# A minibinder against a spike base protein of the RCAP_Rcc01079 family

A loop phenylalanine, flanked by other nonpolar side chains and lying beside an open β-strand edge, marks this site on a spike base protein of the RCAP_Rcc01079 family.

The target sequence, which may be one domain of the protein: MAVGDLTHQPAYQDRVTLFPSHAEVVTPSDAQDFESPVGIMAGGAGDVTAVPALSPGAAAVTVTLEAGQFVPFLCRRVNATGTTATNIVAVW

The starting minibinder, 94 residues long: SPFEGYGLDGALLYERQIGDLLYTITIPIFKNPKTGEVKLLMTMFVFDKNGKLIEKKELDDKEQLEVMEFLVKKFPDNEKIKEVYEIVKKIVNN

In silico complex, binder last:
Amino acid sequence: MAVGDLTHQPAYQDRVTLFPSHAEVVTPSDAQDFESPVGIMAGGAGDVTAVPALSPGAAAVTVTLEAGQFVPFLCRRVNATGTTATNIVAVW
Amino acid sequence: SPFEGYGLDGALLYERQIGDLLYTITIPIFKNPKTGEVKLLMTMFVFDKNGKLIEKKELDDKEQLEVMEFLVKKFPDNEKIKEVYEIVKKIVNN
Repeated sequence: MAVGDLTHQPAYQDRVTLFPSHAEVVTPSDAQDFESPVGIMAGGAGDVTAVPALSPGAAAVTVTLEAGQFVPFLCRRVNATGTTATNIVAVW
Repeated sequence: SPFEGYGLDGALLYERQIGDLLYTITIPIFKNPKTGEVKLLMTMFVFDKNGKLIEKKELDDKEQLEVMEFLVKKFPDNEKIKEVYEIVKKIVNN
């Protein structure tokens, strides 16, 4: 996939989300949702298994991240199962 | 970590659906509080219609500039996007 596909094709749906610099370390949990959807960064590289904010049925998506990369969607929970990344940080 | 000594100073997430594919761009912004230096990391993710990640790409300098030129044009009133665009221009031109 090329960046040109993103910038030159007509969009059917667009969304921009801005996260301020508030940050807190997250303890992954298979049960506990955040009070509100947040951005999620991996401080240490690994897999993050997170439930997107609008996910039906609490379905999770696993994304492999390098240190400092963000999960590419708003998250309502980071599951312990399937998460190997370290120093996971919520941002809002 | 390439961001040792830096703190997270905000982030931008852009999502765009093109056909059956969901394109996303993540742009965390890192600032060194001692020097004032700013770094960012721009990563593109592409998901299929079933939510499976099919591509992940850290963008090079030219790609970062292309994305920001597009976003500034698409969201001309967004001050944070303008700010990020200026950061990327400095990075690419230095």

That phenylalanine is target F70, and binder L8, A11, T26 and P28 gather around it. The binder's first strand forms backbone hydrogen bonds with target Q13, R15, T17 and F19. Its other strands reach target Q69, P72 and the N-terminal segment, while its helices meet target V3, T7, D14, V16 and L18.

Each round mutates the template, meaning the best design so far, and is judged against it. All structures and outcomes here are model predictions, untested by experiment.

## Round 1: L13→E

The modelled interface deteriorates sharply with L13→E. Binder L13, in strand 1, pairs its backbone with target T17 and rests its side chain against target P72 and F73. With glutamate there, no reliable binding arrangement emerges, probably because burying a charge against these nonpolar rings is costly. The template keeps leucine.

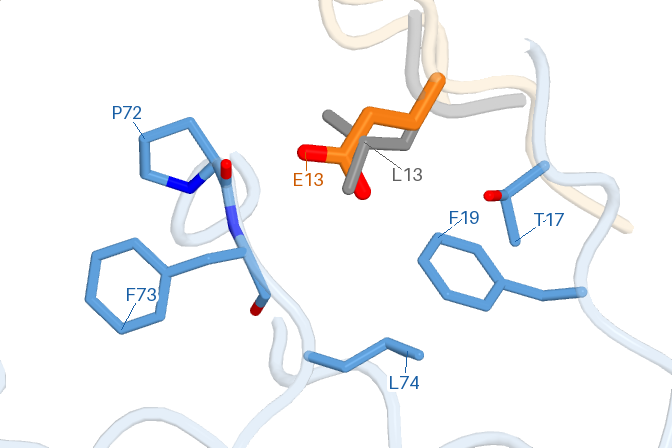
Binder L13→E, with the old side chain in gray, the new one in orange, and target residues including T17, F19, P72 and F73 in blue. Throughout, dashed lines are the polar contacts of just the one model drawn; the description keeps to bonds found in a majority of the models.

## Round 2: L8→F

L8→F is predicted to be strongly beneficial and enters the template. In strand 1, the leucine touches target M41, F70 and V91. Phenylalanine keeps the F70 and V91 contacts and meets target S21 in place of M41. The larger, flat ring plausibly covers this mostly hydrophobic patch more fully.

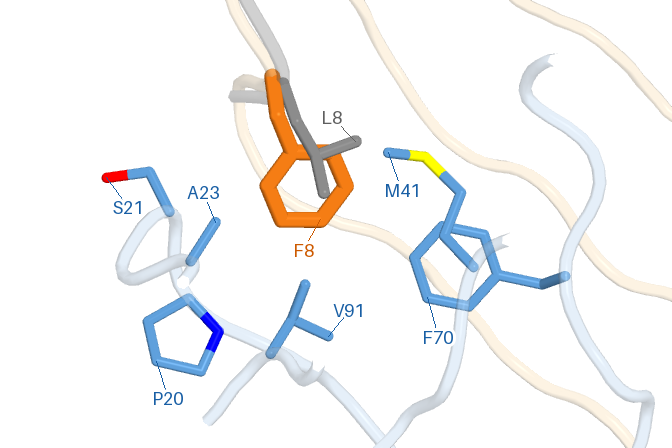
Binder L8→F among target S21, M41, F70 and V91.

## Round 3: G10→A, E58→P and F75→Q

Together, G10→A, E58→P and F75→Q are predicted to be highly deleterious and are discarded. In the template, G10 grazes target F19 to S21, E58 hydrogen-bonds to target Q69, and F75 leans on target V16. The mutant cannot be placed with confidence. Proline may disrupt strand 4, alanine may crowd a close approach, or glutamine may cover the valine poorly.

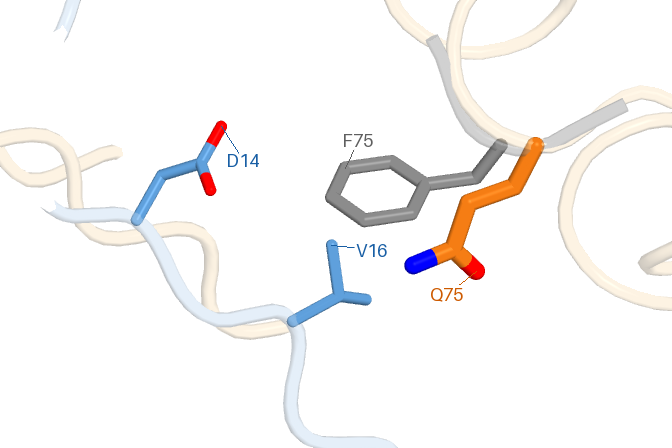
Binder F75→Q near target D14 and V16.

## Round 4: F8→S

F8→S causes a large deterioration of the modelled interface, so phenylalanine stays. Its ring lies against target S21, F70 and V91, whereas the serine variant has no dependable position on the target. The predicted order at this position, phenylalanine above leucine and serine well below phenylalanine, suggests a need for nonpolar bulk.

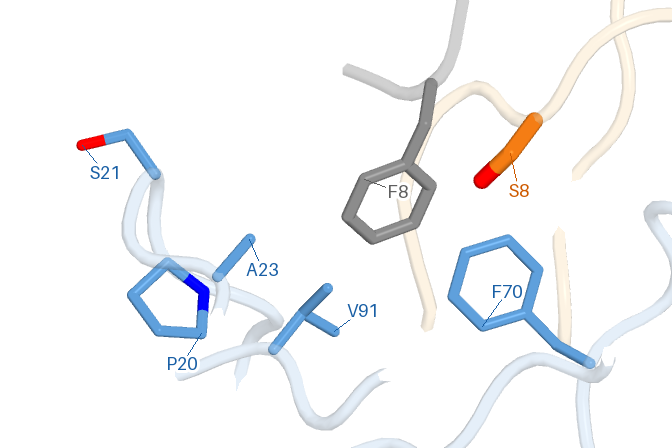
Binder F8→S beside target S21, F70 and V91.

## Round 5: I18→V, Y23→L, E58→H and F70→S

With I18→V, Y23→L, E58→H and F70→S, the modelled interface deteriorates severely, and the template stands. Binder I18 and Y23 flank target L6, the binder's own F70 touches target T7, and binder E58 bonds to target Q69. Shrinking several side chains around the target's N-terminal segment may leave gaps, but the complex is too uncertain to show which change matters.

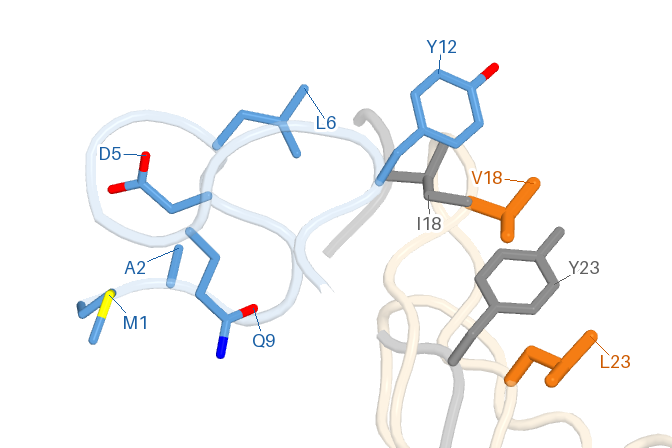
Binder Y23→L and I18→V with target M1, D5, L6 and Q9.

## Round 6: E15→Q, V46→I and K74→Y

The combination of E15→Q, V46→I and K74→Y is predicted to be deleterious and is not kept. Binder Q15 preserves backbone pairing with target R15 but loses the salt bridge to it. Binder Y74 trades a salt bridge with target D14 for contact with target A11, and I46 loses touch with target M1. Poorer charge pairing may contribute, although the backbone bond from binder Q17 to target Q13 also disappears.

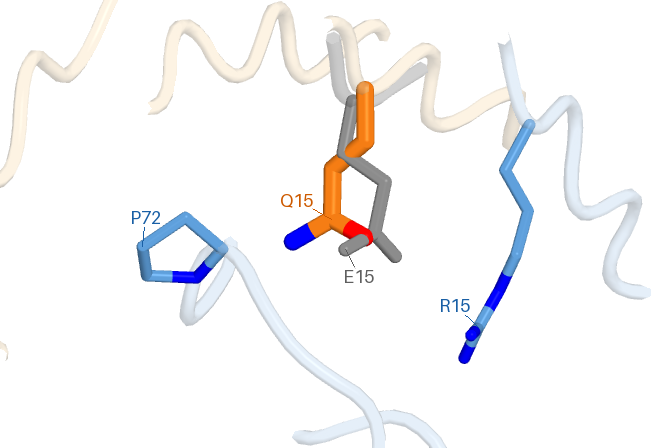
Binder E15→Q with target R15 and P72.

## Round 7: E15→R, L21→Y, L41→W and F75→N

A steep deterioration of the modelled interface follows E15→R, L21→Y, L41→W and F75→N, and none is retained. The original residues contact target R15, M1, G68 and V16, respectively, while the mutant finds no convincing fit. Arginine facing target R15 would turn attraction into repulsion, though a bulky tryptophan or lost cover on target V16 could matter as much.

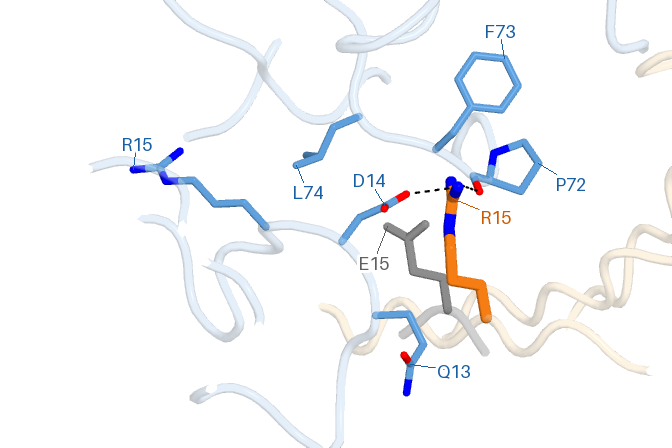
Binder E15→R near target Q13, D14 and R15.

## Round 8: E66→M

E66→M is predicted to be neutral, leaving the template as it is. Binder E66, in helix 1, touches target V3 and hydrogen-bonds to target T7. Methionine keeps the V3 contact without the hydrogen bond, which suggests that this bond adds little.

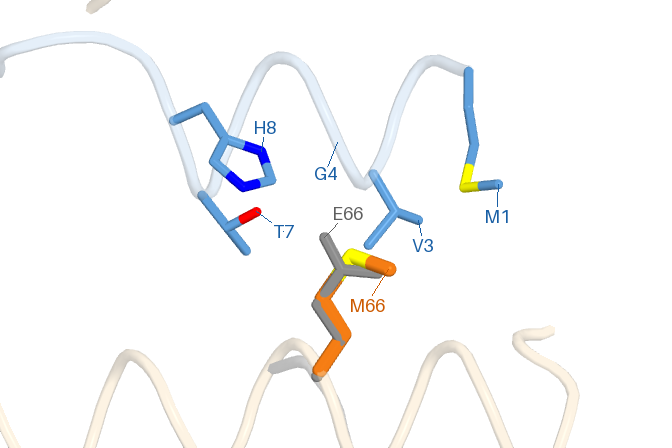
Binder E66→M beside target V3 and T7.

## Round 9: K74→L

The modelled interface holds about level under K74→L, and lysine remains in the template. At the end of helix 1, leucine still touches target D14 but cannot form lysine's salt bridge. Binder R16 forms one with D14 instead, which may offset the loss.

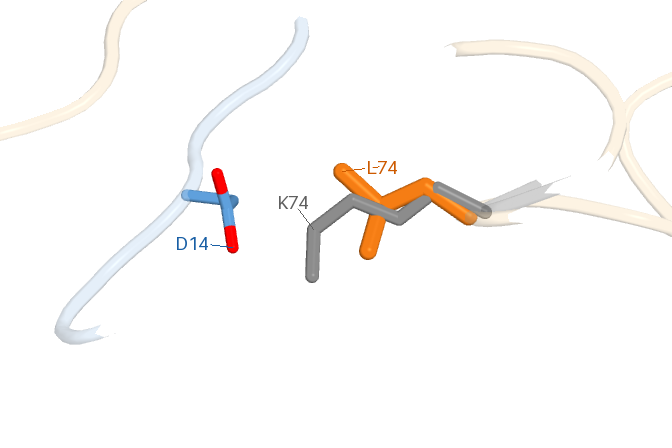
Binder K74→L next to target D14.

## Round 10: Q17→I

Q17→I is predicted to be strongly deleterious and is dropped. Binder Q17 pairs its backbone with target Q13, whereas isoleucine lies against target Y12 and Q13 without that bond. Neighbouring binder R16 also loses its hydrogen bonds to the backbone of target L6 and Q9. The new packing apparently fails to repay the disturbance at this end of strand 1.

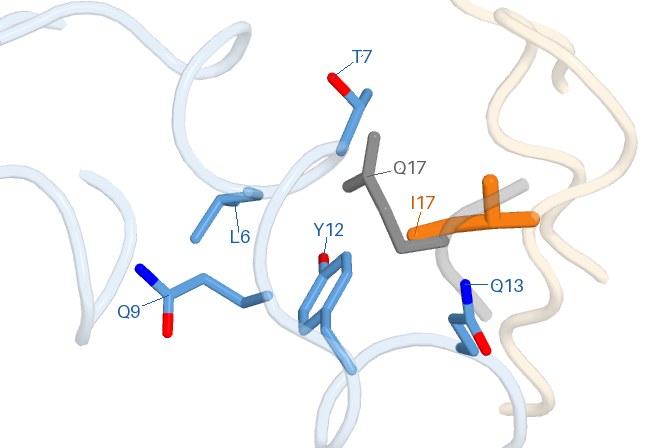
Binder Q17→I with target L6, Q9, Y12 and Q13.

## Round 11: L13→M, F30→Q, G51→L and E58→Y

When L13→M, F30→Q, G51→L and E58→Y arrive together, the modelled interface deteriorates greatly, and the set is rejected. In the template, L13 meets target P72 and F73, F30 covers target M41 and G68, G51 skims target V61, and E58 bonds to target Q69. No trustworthy complex remains to inspect. Losing the ring at position 30 or a flexible loop glycine could be costly, but no mutation can be singled out.

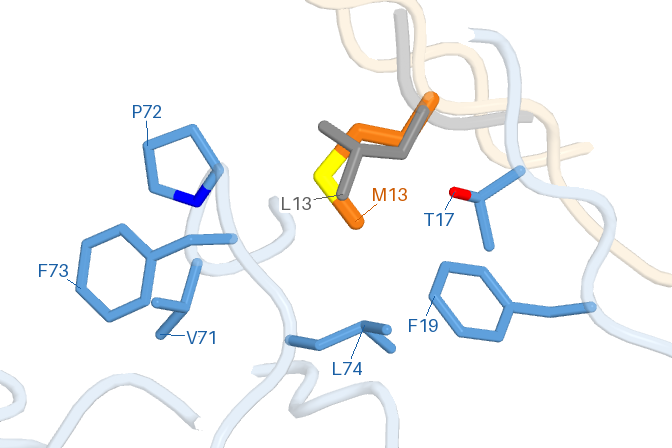
Binder L13→M near target T17, F19, P72 and F73.

## Round 12: L12→F, L13→I and F47→Y

L12→F, L13→I and F47→Y are jointly predicted to be very deleterious, so the template is unchanged. Binder L12 sits against target V16 and L18, while L13 and F47 both meet target P72. The mutant's placement is unresolved. Each exchange is chemically modest, which hints that side-chain shape matters here, or that a hydroxyl is hard to accommodate.

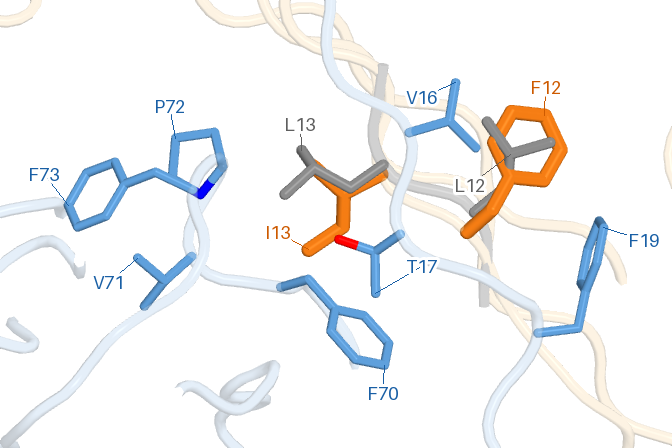
Binder L13→I and L12→F with target V16, T17, P72 and F73.

## Round 13: T24→V

The modelled interface improves with T24→V, which is carried forward. Both side chains reach from strand 2 to target P72. Valine has nearly the shape of threonine, with a methyl in place of the hydroxyl, and probably suits the nonpolar proline ring better. No new contact appears, so this explanation rests on chemistry alone.

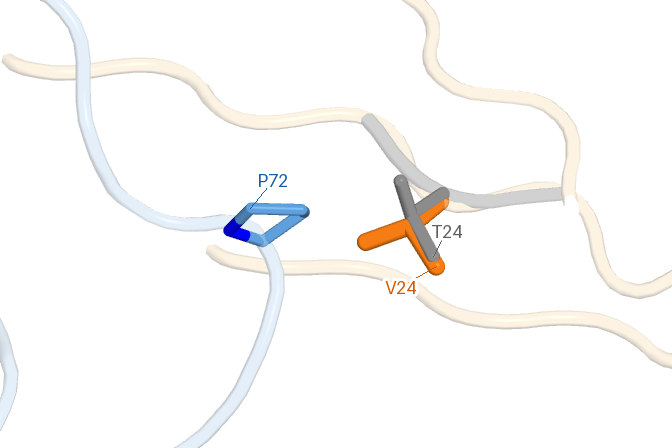
Binder T24→V against target P72.

## Round 14: L12→W, K56→F and E58→Y

The prediction for L12→W, K56→F and E58→Y is severely deleterious, and all are set aside. Binder L12 contacts target V16 and L18. In strand 4, K56 bonds to the backbone of target T64 and joins E58 in bonding to target Q69. The mutant has no well-defined bound position, perhaps because tryptophan crowds the strand pairing or the other rings displace these polar bonds.

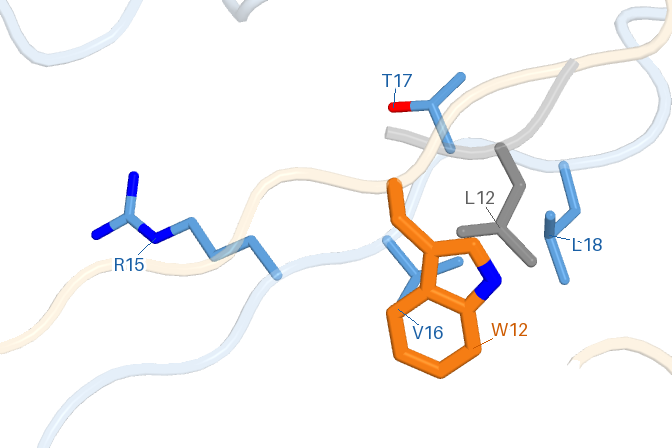
Binder L12→W along target R15, V16, T17 and L18.

## Round 15: E66→L

E66→L makes no appreciable difference to the quality of the modelled interface and is not adopted. Binder L66 only brushes target T7, giving up glutamate's hydrogen bond there and its contact with target V3. As with methionine, the result suggests that this helix position contributes little.

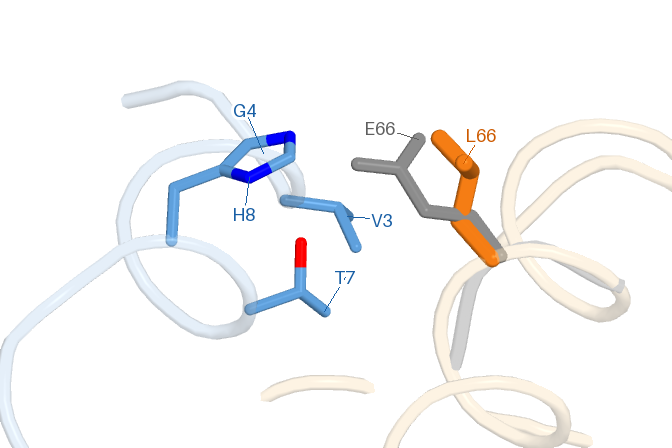
Binder E66→L near target V3 and T7.

## Round 16: Y23→F, E58→N and L59→F

Y23→F, E58→N and L59→F are predicted to be beneficial as a group, and all join the template. Binder E58 bonds to target Q69 but lies near the like charge of target E66. Uncharged N58 hydrogen-bonds to both, and binder K56 gains a salt bridge with target E66.

Binder F23 and F59 make no lasting target contact, whereas Y23 meets target M1 and L6, and L59 meets target V3. Relief of repulsion is a plausible source of the gain, although asparagine is not tested alone.

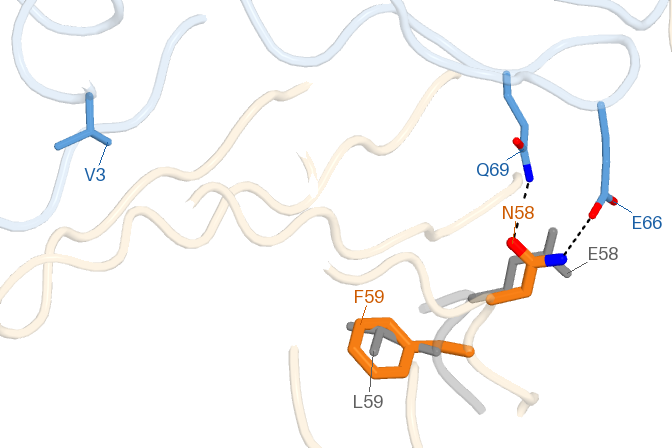
Binder E58→N and L59→F with target V3, E66 and Q69.

## Round 17: N78→Q

With N78→Q the modelled interface deteriorates, so asparagine stays. This binder loop residue lies at the fringe of target V16 and L18, and the longer glutamine settles against L18. Elsewhere, target F73 exchanges contact with binder F47 for contact with L13. These shifts do not explain the decline.

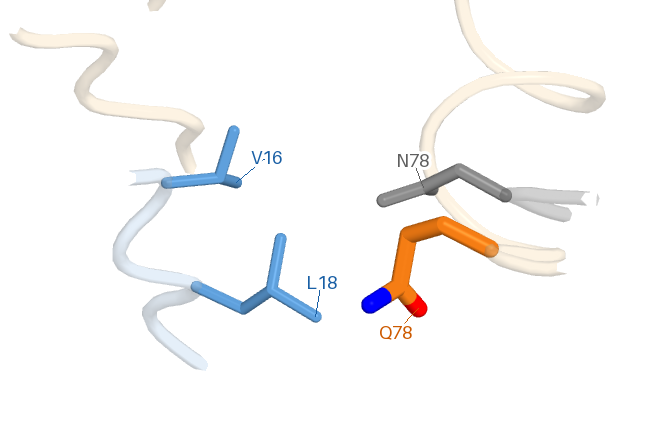
Binder N78→Q beside target V16 and L18.

## Round 18: L13→M, E55→I, K74→R and K80→R

L13→M, E55→I, K74→R and K80→R improve the modelled interface and become part of the template. Binder M13 keeps leucine's backbone bond to target T17 and its contacts with target F19, F70 and P72, and adds target F73. Binder R74 retains the salt bridge with target D14, R80 stays against target L18, and position 55 has no stable target contact before or after.

Flexible methionine may fit well among the rings, but the credit belongs to the set. Its presence here suggests that it is not the sole cause of the decline in round 11.

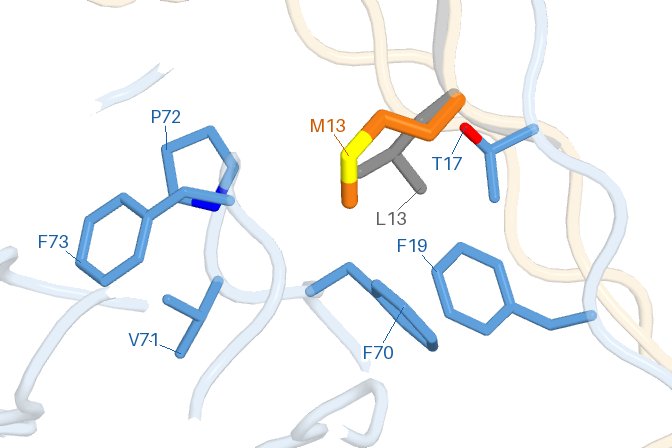
Binder L13→M among target T17, F19, F70, P72 and F73.

## The resulting design

The best design comes from round 18 and carries L8→F, L13→M, Y23→F, T24→V, E55→I, E58→N, L59→F, K74→R and K80→R. Its modelled interface is greatly improved over the start and is predicted with confidence.

Its sequence: SPFEGYGFDGALMYERQIGDLLFVITIPIFKNPKTGEVKLLMTMFVFDKNGKLIIKKNFDDKEQLEVMEFLVKRFPDNERIKEVYEIVKKIVNN

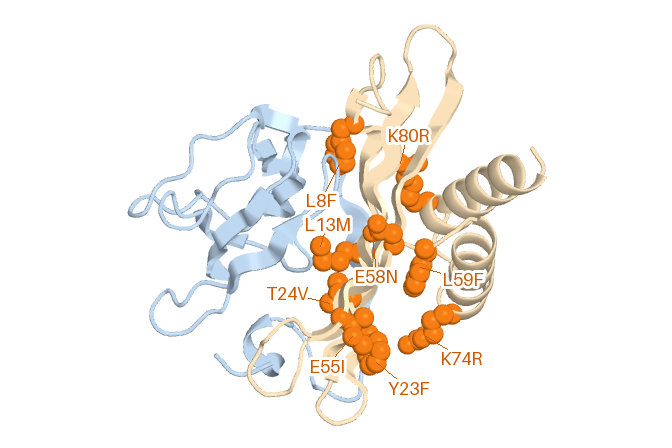
The whole final complex, with the target in pale blue, the binder in pale orange, and side chains that differ from the start as orange spheres.

## What this target wants from a binder

The predictions favor a strand that pairs with target R15, T17 and F19, backed by nonpolar side chains around target F70 and P72. Single mutations give the clearest evidence: phenylalanine at binder position 8, a hydrophobic residue at 13 and valine at 24. Leucine and methionine both serve at 13, and binder F30, F45 and F47 extend the nonpolar cover.

At the margins, the favored designs match the target's polar groups. Binder E15 faces target R15, while K56 and an uncharged N58 engage target E66 and Q69, although the evidence for these comes from grouped mutations. Binder L12 and F75 cover target L18 and V16. Binder position 66 tolerates change, and the salt bridge from position 74 to target D14 appears replaceable.

The predictions disfavor a negative charge at binder position 13, a small polar residue at 8 and isoleucine at 17. Aromatic residues at 12, polar amides at 75, loss of the acid at 15, and proline or aromatic rings at 58 occur only in deleterious combinations, so they call for caution even though their individual effects are unknown.